A helical minibinder against a DjlA N-terminal domain-containing protein

The binder covered a largely helical surface on its target, a co-chaperone DjlA N-terminal domain-containing protein from Alteromonadaceae. One side of the site mixed leucine and phenylalanine with polar residues near the N terminus. The other was an acidic helix, with leucines and a methionine set among its glutamates. All structures here were computed, and every verdict on binding came from a prediction about the interface, not a measurement.

Target sequence: MLKSLLQLFETKESEEQQKHTVELATAALLSEIMRADDNVTDSELKAYKTHLYKQFELSDDELKLLMEEGRMSAEEAVDLVQFTKIINQTCDPDQKRDILEGLWVIAYADNQLAPIEEHTIRRISDLLHVPHSHFIKAKLHVSPEN

Starting binder, 70 residues: MTRRERLERFVRSAAFSFIEAAREVEAIERSGDASPEERERRGRLLRRHAHRLQLWTQLLEEVIAEEAAQ

Predicted structure:
């Protein structure tokens, strides 16, 4: 056991890179959309859980822990750059589009889109360097009017 | 990435977050400048990170034990 635990710290990655995983960064960004209007609904929590499960295929226990950690990290964050930086370093354009779709799914979870949620998704999309056409396409794909 | 490798990254992430929170509590105690409210907030965060580290470590230990039994 001790040798296995010590092996965890044998990497040469920086502390910043080791503090944030792509899974945690994704969960934190999704949580920021839920926090944007001050009321987290059951529909938003279901959308949050479903997206993380689909993207990462975690066990129920892992998923519950990731969801809680993502919400805590979003609450603690001064800004979103710490999360988008990890995603920019590790994700290809297809993975970024998947994250963007997840943000819209959460925002539309109750078939309503608050202006603060759309603004937040725009800010995240800009930080991820997603083209505006992909921002619009992802919104239309998820919108209940389609 | 395997499940074990993913869990190892989660444990490492939680450990560094805990260490960072501990450093902040220590700095506040050394300086004496923080309000009682700020000290309590930092303590709560430290305890939350410790708990998450414990839970992620328990999941990783289960996977290691399962692999050893194979």
């Amino acid at each position: 056991m001790l040798k296995s635990l010590l092996q965890l710290f044998e990497t040469k990655e920086s502390e910043e890179q080791q503090k944030h995983t792509v899974e945690l960064a994704t969960a934190a960004l999704l949580s920021e959309i839920m926090r944007a209007d001050d009321n987290v609904t059951d529909s938003e929590l279901k959308a949050y859980k479903t997206h993380l499960y689909k993207q990462f295929e975690l066990s129920d226990d892992e998923l519950k822990l990731l969801m809680e950690e993502g919400r805590m990290s979003a609450e603690e964050a001064v800004d979103l750059v710490q999360f988008t930086k990890i995603i920019n370093q590790t994700c290809d354009p297809d993975q970024k589009r998947d994250i963007l779709e997840g943000l819209w799914v959460i925002a539309y979870a109750d078939n309503q889109l608050a202006p603060i949620e759309e603004h937040t998704i725009r800010r995240i999309s800009d930080l991820l360097h997603v083209p505006h056409s992909h921002f619009i396409k992802a919104k239309l794909h998820v919108s209940p009017e389609n | 990435m395997t499940r074990r490798e993913r869990l190892e990254r989660f444990v490492r992430s939680a450990a560094f977050s805990f260490i960072e929170a501990a450093r902040e509590v220590e700095a506040i105690e050394r300086s004496g400048d923080a309000s009682p409210e700020e000290r309590e907030r930092r303590g709560r965060l430290l305890r939350r990170h410790a708990h998450r580290l414990q839970l992620w470590t328990q999941l990783l230990e289960e996977v290691i034990a399962e692999e050893a039994a194979q």

The binder's first helix ran across target Leu8, Phe9 and the stretch from Glu15 to Glu23, and also reached Leu58 and Glu62. Its second helix followed the target's acidic helix from Asp61 to Glu76. Each trial applied one or more swaps to the parent, meaning the best design up to that point.

Trial 1. The swaps p.Glu8Phe + p.Phe16Thr + p.Trp56Ile gave a far poorer predicted binder and were discarded. Binder Phe16 had rested against target Phe9, Glu15, Gln18 and Lys19, while binder Trp56 had covered target Glu62, Leu65 and Leu66 and hydrogen-bonded to Glu69. The variant could not be placed reliably. Shrinking an aromatic residue on each helix plausibly removed too much packing, though no swap was isolated.

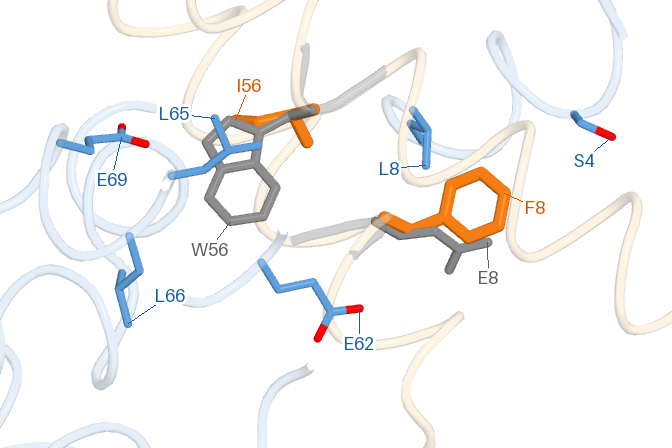
Swaps p.Trp56Ile + p.Glu8Phe, overlaid on the parent's pose near target Leu8, Leu65 and Glu69, with old side chains gray, new ones orange and target residues blue. Throughout, dashed lines are the polar contacts of just the one model drawn; the description keeps to bonds found in a majority of the models.

Trial 2. With p.Phe16Tyr + p.Arg48Asp + p.Leu60Ala, predicted binding was about the same, and the parent stayed. Binder Tyr16 lost target Phe9 but hydrogen-bonded to Gln18. On the second helix, Asp48 gave up the arginine's contact with target Met72 and its salt bridge to Glu75, while binder position 60 remained peripheral. Either these losses mattered little or the gains offset them.

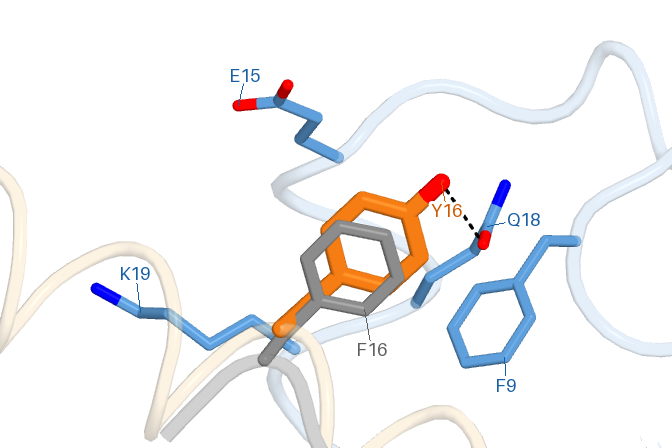
The p.Phe16Tyr swap among target Phe9, Glu15, Gln18 and Lys19.

Trial 3. The pair p.Ile19Val + p.His49Phe made a comparable predicted binder and was not kept. Binder position 19 had no lasting contact in either form. Binder Phe49 still met target Met72 but could not make the histidine's hydrogen bond to Glu76. That glutamate paired with binder Arg41 instead, which may have compensated.

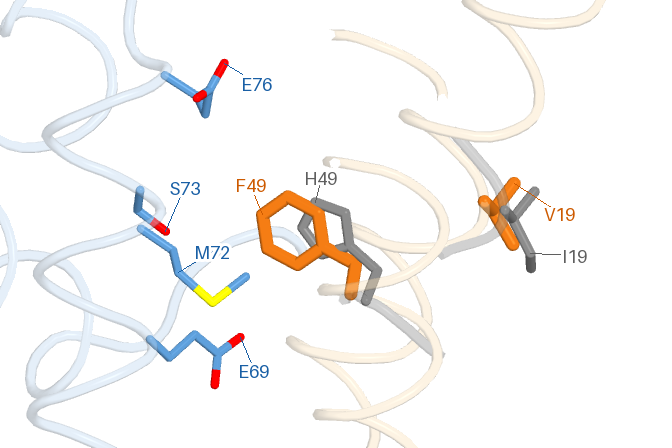
Swaps p.His49Phe + p.Ile19Val, with target Glu69, Met72, Ser73 and Glu76.

Trial 4. Combining p.Arg6Ile + p.Ser13Glu + p.Leu60Val produced a poorer predicted binder, leaving the parent in place. Binder Arg6 had lain against target Leu58 and paired with Glu62, and binder Ser13 had hydrogen-bonded to the backbone of target Gln18 and Lys19. No dependable pose emerged. Isoleucine cannot form a salt bridge, and glutamate may have been too bulky so near the target backbone.

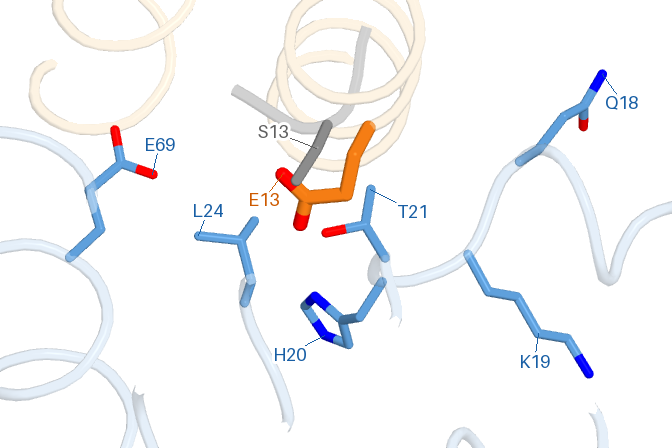
The p.Ser13Glu swap beside target Gln18, Lys19, His20 and Thr21.

Trial 5. On its own, p.Phe16Met left predicted binding essentially unchanged and was not adopted. Methionine reached the same target residues as the ring had, namely Phe9, Glu15, Gln18 and Lys19, and binder Arg12 gained a salt bridge to target Glu13. A sizeable nonpolar side chain apparently sufficed here, aromatic or not.

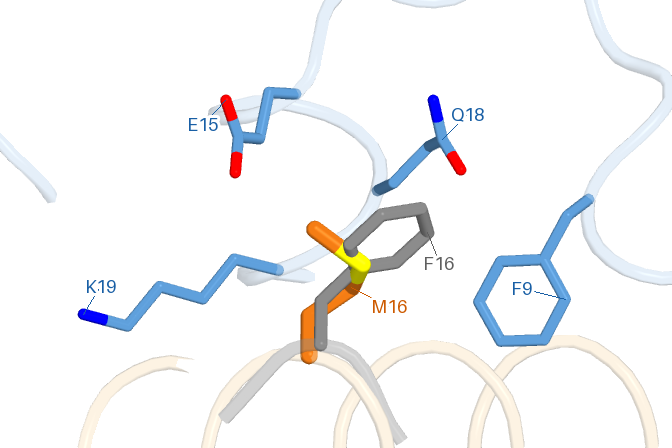
The p.Phe16Met swap with target Phe9, Glu15, Gln18 and Lys19.

Trial 6. The variant p.Arg6Lys + p.Trp56Phe was a much poorer predicted binder and was dropped. Both swaps look conservative, yet its position on the target became uncertain. Phenylalanine lacks the indole NH that tryptophan could offer target Glu69, and lysine may not have matched arginine's fit against target Leu58 and Glu62. Either could have contributed.

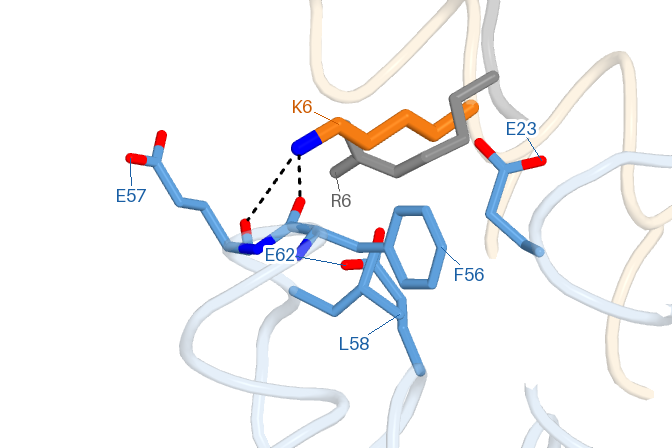
The p.Arg6Lys swap near target Glu23, Leu58 and Glu62.

Trial 7. Introducing p.Arg12Trp + p.Trp56His made a far poorer predicted binder, so the parent stood. Binder Arg12 had touched target Leu8 and Gln18 and hydrogen-bonded to the Leu8 backbone. A rigid indole might not reproduce that, and histidine at binder position 56 offered less surface to target Leu65 and Leu66. Without a trustworthy pose, both explanations remained inferences.

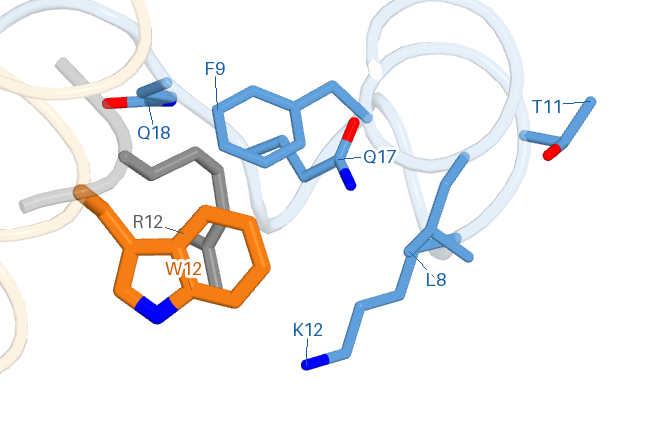
The p.Arg12Trp swap alongside target Leu8, Phe9 and Gln18.

Trial 8. The swap p.Ala15Gly yielded a better predicted binder, which became the parent. The first-helix alanine had pressed against target Phe9, which glycine only grazed. Binder Arg12 moved its hydrogen bond from the target's Leu8 backbone to Gln18, and target Glu76 gained a salt bridge with binder Arg48 while losing binder Leu45. Glycine usually costs helix stability, but removing the methyl may have let the neighbouring side chains settle more favorably.

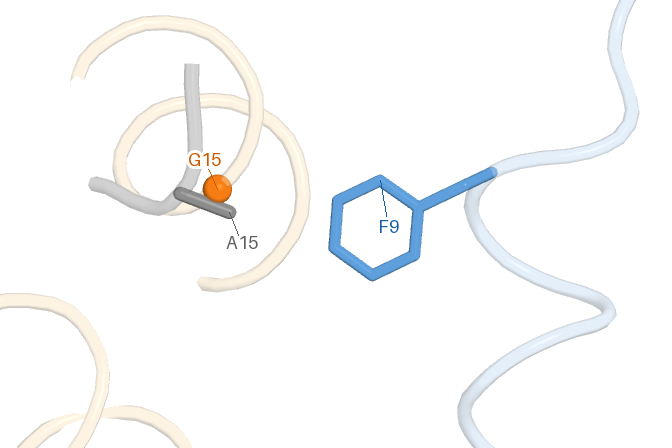
The p.Ala15Gly swap next to target Phe9.

Trial 9. Made alone, p.Trp56Phe gave a far poorer predicted binder than the Gly15 parent and was rejected. The tryptophan had lain across target Glu62, Leu65 and Glu69, donating a hydrogen bond to the last. The variant had no reliable placement. In these surroundings the larger ring, its hydrogen bond or both seemed necessary.

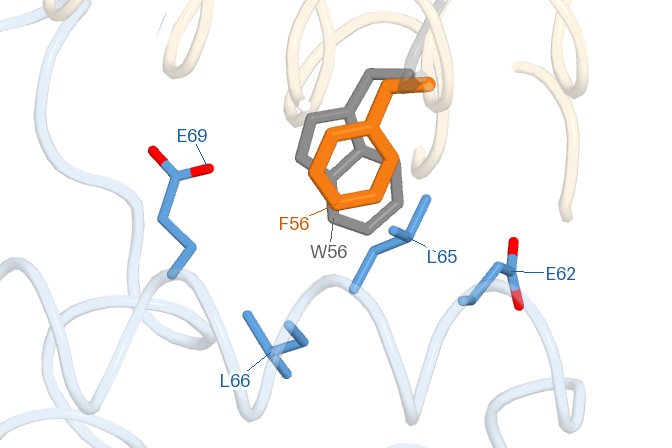
The p.Trp56Phe swap facing target Glu62, Leu65, Leu66 and Glu69.

Trial 10. Together, p.Arg3Leu + p.Arg12Ser + p.Phe16Glu made a much poorer predicted binder and went no further. Binder Arg3 had paired with target Glu62, and binder Arg12 had spanned target Leu8 and Gln18. The new contacts could not be read with confidence, but neither replacement seemed suited to those roles, and glutamate at binder position 16 would have brought negative charge beside target Glu15.

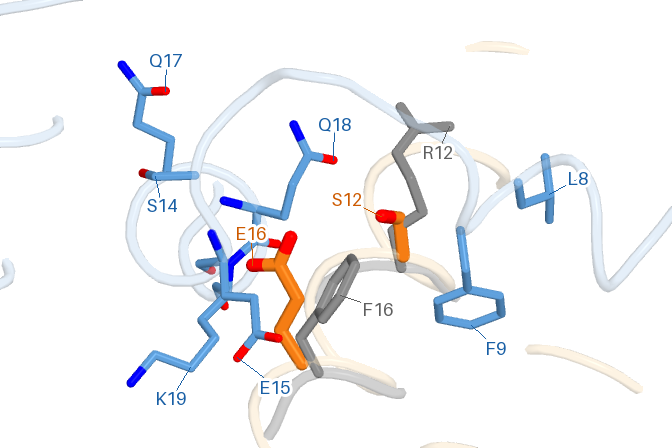
Swaps p.Phe16Glu + p.Arg12Ser, superposed on the parent's pose, with target Leu8, Phe9, Glu15 and Gln18.

Trial 11. After p.Arg3Asn + p.Arg9Tyr + p.Phe10Leu, the design was a far poorer predicted binder, and the parent remained. In that parent, binder Phe10 lay on target Thr21 and Glu23, while binder Arg9 only brushed Thr21. Losing the ring, or the salt bridge from binder Arg3 to target Glu62, could have been responsible, but the model was too uncertain to say.

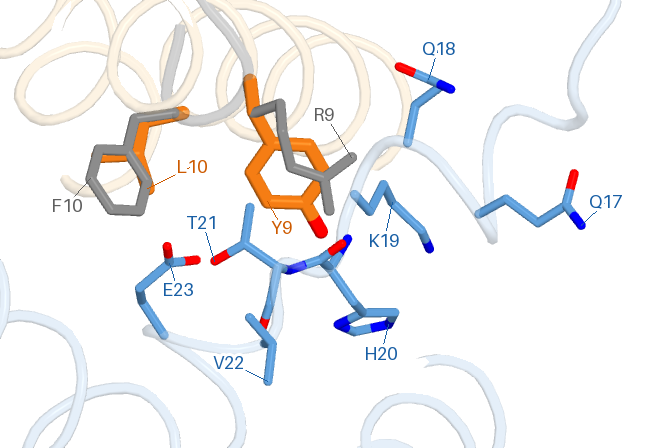
Swaps p.Phe10Leu + p.Arg9Tyr, laid over the parent's pose, near target His20, Thr21 and Glu23.

Trial 12. The set p.Glu8Thr + p.Arg9His + p.Arg23Asn proved a far poorer predicted binder and was set aside. Along the first helix, Thr8 retained little of the contact with target Leu8, binder His9 settled onto target Thr21, and binder Asn23 lost the salt bridge to target Glu15. Binder Glu20 also left target Lys19. The losses presumably outweighed the gains, although no single swap could be blamed.

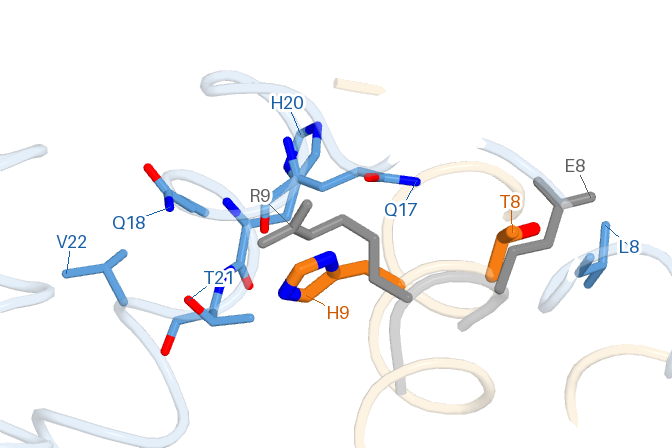
Swaps p.Arg9His + p.Glu8Thr with target Leu8, Gln18 and Thr21.

Trial 13. With p.Met1Lys + p.Arg23Lys + p.Leu59Arg came a poorer predicted binder, which was not kept. The binder's first residue stayed clear of the interface, and its Lys23 failed to keep the salt bridge to target Glu15. Binder Leu59 had contacted target Asp61, Glu62 and Leu65, whereas arginine engaged only Glu62. Its new salt bridge came as binder Arg6 lost its own, suggesting competition for one carboxylate.

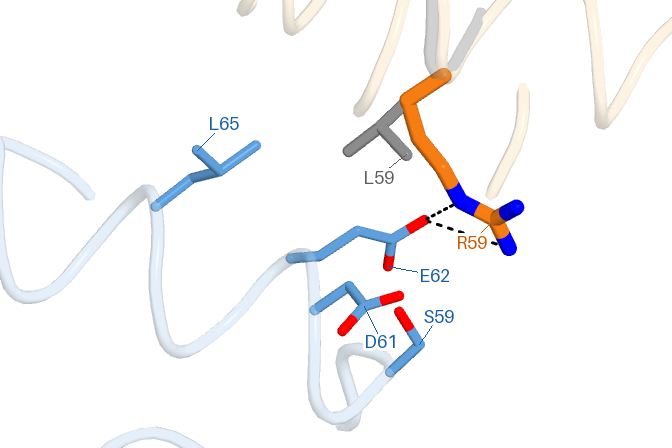
The p.Leu59Arg swap beside target Asp61, Glu62 and Leu65.

Trial 14. The swaps p.Val11Asp + p.Arg48Lys + p.Arg52Pro resulted in a far poorer predicted binder and were abandoned. Binder Val11 had sat on target Leu8, and binder Arg48 and Arg52 had paired with target Glu76 and Glu69, respectively. No convincing pose was found. A charge against leucine and a proline within the second helix were both likely liabilities, so the lysine's effect could not be judged.

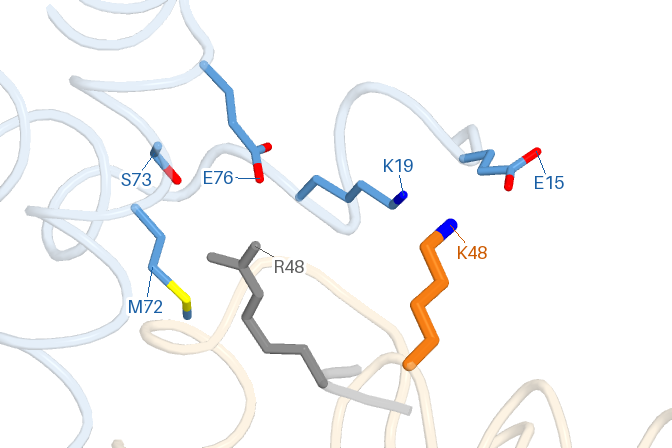
The p.Arg48Lys swap near target Met72, Ser73 and Glu76.

Trial 15. Applying p.Glu8Asp + p.Leu55His + p.Leu59Arg gave a poorer predicted binder, and the parent was retained. Binder Asp8 and Val11 both lost hold of target Leu8, and binder His55 only skimmed target Leu65. Binder Arg59 again paired with target Glu62, while binder Arg6 switched to target Glu23. Thinner coverage of the two target leucines was a plausible cause.

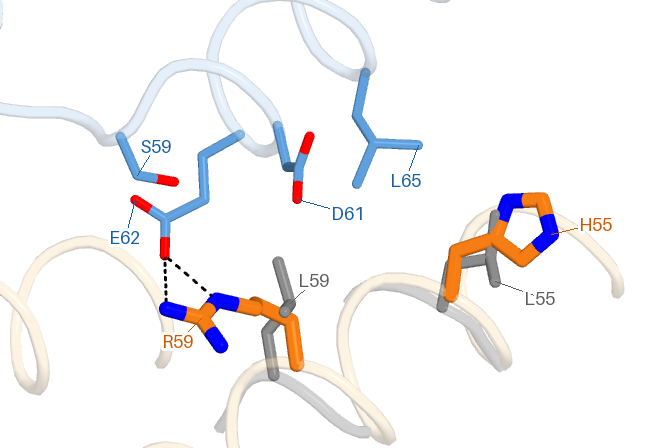
Swaps p.Leu59Arg + p.Leu55His with target Asp61, Glu62 and Leu65.

Trial 16. By itself, p.Ser17Asn made a poorer predicted binder and did not replace the parent. The first-helix serine had scarcely reached target Lys19, whereas asparagine lay against it and hydrogen-bonded to its backbone. However, binder Ser13 lost its packing on that lysine, and binder Arg12 its hydrogen bond to target Gln18. The local gain may have come at its neighbours' expense.

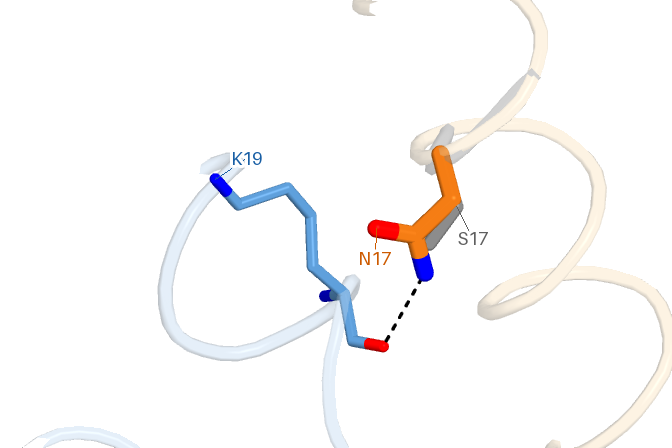
The p.Ser17Asn swap next to target Lys19.

Trial 17. The combination p.Ser17Asn + p.Arg52Ile + p.Trp56Phe was a better predicted binder, and all three swaps were carried forward. Binder Ile52 exchanged the arginine's salt bridge to target Glu69 for broad packing across Leu65, Glu68, Glu69 and Met72. One turn along, binder Phe56 rested on target Leu65, and binder Asn17 again bonded to the target's Lys19 backbone. Since p.Ser17Asn and p.Trp56Phe had each hurt this same parent, isoleucine probably changed their context, perhaps forming a nonpolar patch with the phenylalanine that no longer needed polar links to target Glu69. It was never tested alone.

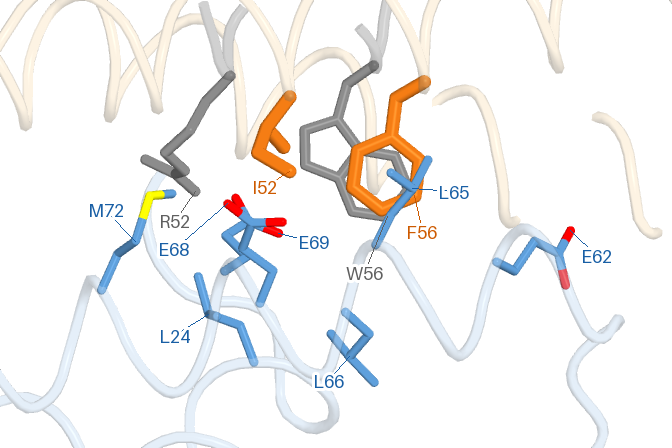
Swaps p.Trp56Phe + p.Arg52Ile against target Leu65, Glu68, Glu69 and Met72.

Trial 18. Adding p.Glu24Arg + p.Leu55Ala produced a better predicted binder, and both were kept. Binder position 24 made no stable contact before or after, and binder Ala55 still touched target Leu65. The only new feature, binder Glu20 approaching target Glu15, looked unfavorable, so the contacts did not explain the gain. A more positive binder may simply have suited this acidic target.

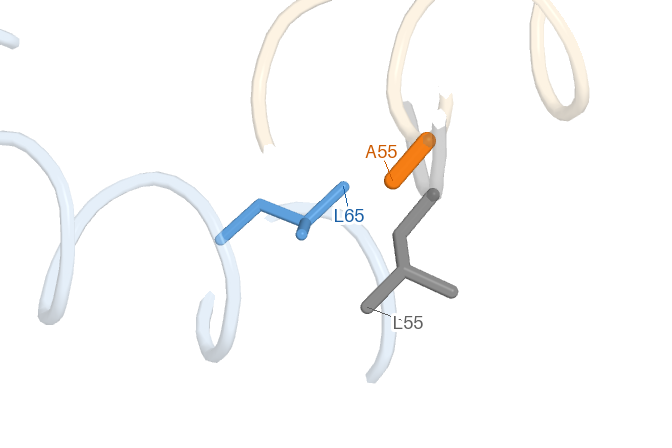
The p.Leu55Ala swap beside target Leu65.

The best design came from trial 18 and was a far better predicted binder than the start, with a confidently modelled interface. It carried p.Ala15Gly + p.Ser17Asn + p.Glu24Arg + p.Arg52Ile + p.Leu55Ala + p.Trp56Phe.

Final sequence: MTRRERLERFVRSAGFNFIEAARRVEAIERSGDASPEERERRGRLLRRHAHILQAFTQLLEEVIAEEAAQ

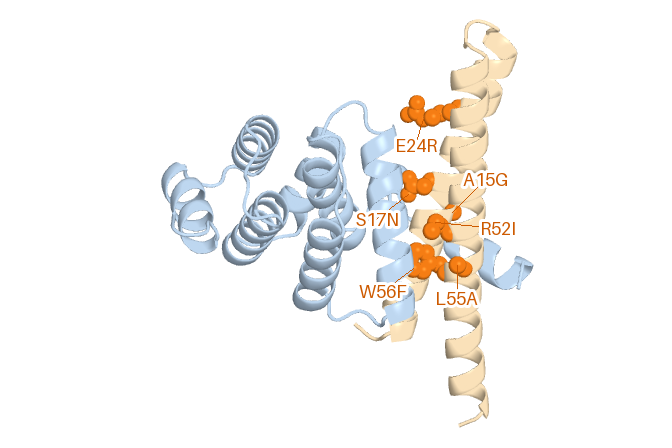
The whole final complex, with the target pale blue, the binder pale orange and side chains that differ from the start as orange spheres.

On the binder's first helix, the predictions favored keeping Glu8, Val11 and Arg12 over target Leu8, and binder Phe10 against target Glu23 and Leu58. Binder position 16 suited a large uncharged side chain, with methionine about as good as phenylalanine, and glycine beat alanine at 15. Binder Ser13 and, in the final combination, Asn17 supplied compact polar contacts to the target backbone. Binder Arg3 and Arg6 paired with target Glu62, and binder Arg23 with target Glu15; every variant replacing one of these arginines fared worse, though always alongside other swaps.

On the second helix, the predictions favored a nonpolar face of Ile52, Ala55, Phe56 and Leu59 around target Leu65, with binder Arg41, Arg48 and His49 meeting the target's glutamates further along. They argued against shrinking binder Trp56 while Arg52 remained and, on evidence from combined swaps only, against acids at binder positions 11, 13 and 16, proline at 52 and arginine at 59. Neighbouring positions were best judged together, since swaps that lowered predicted binding alone could still belong to a better combination.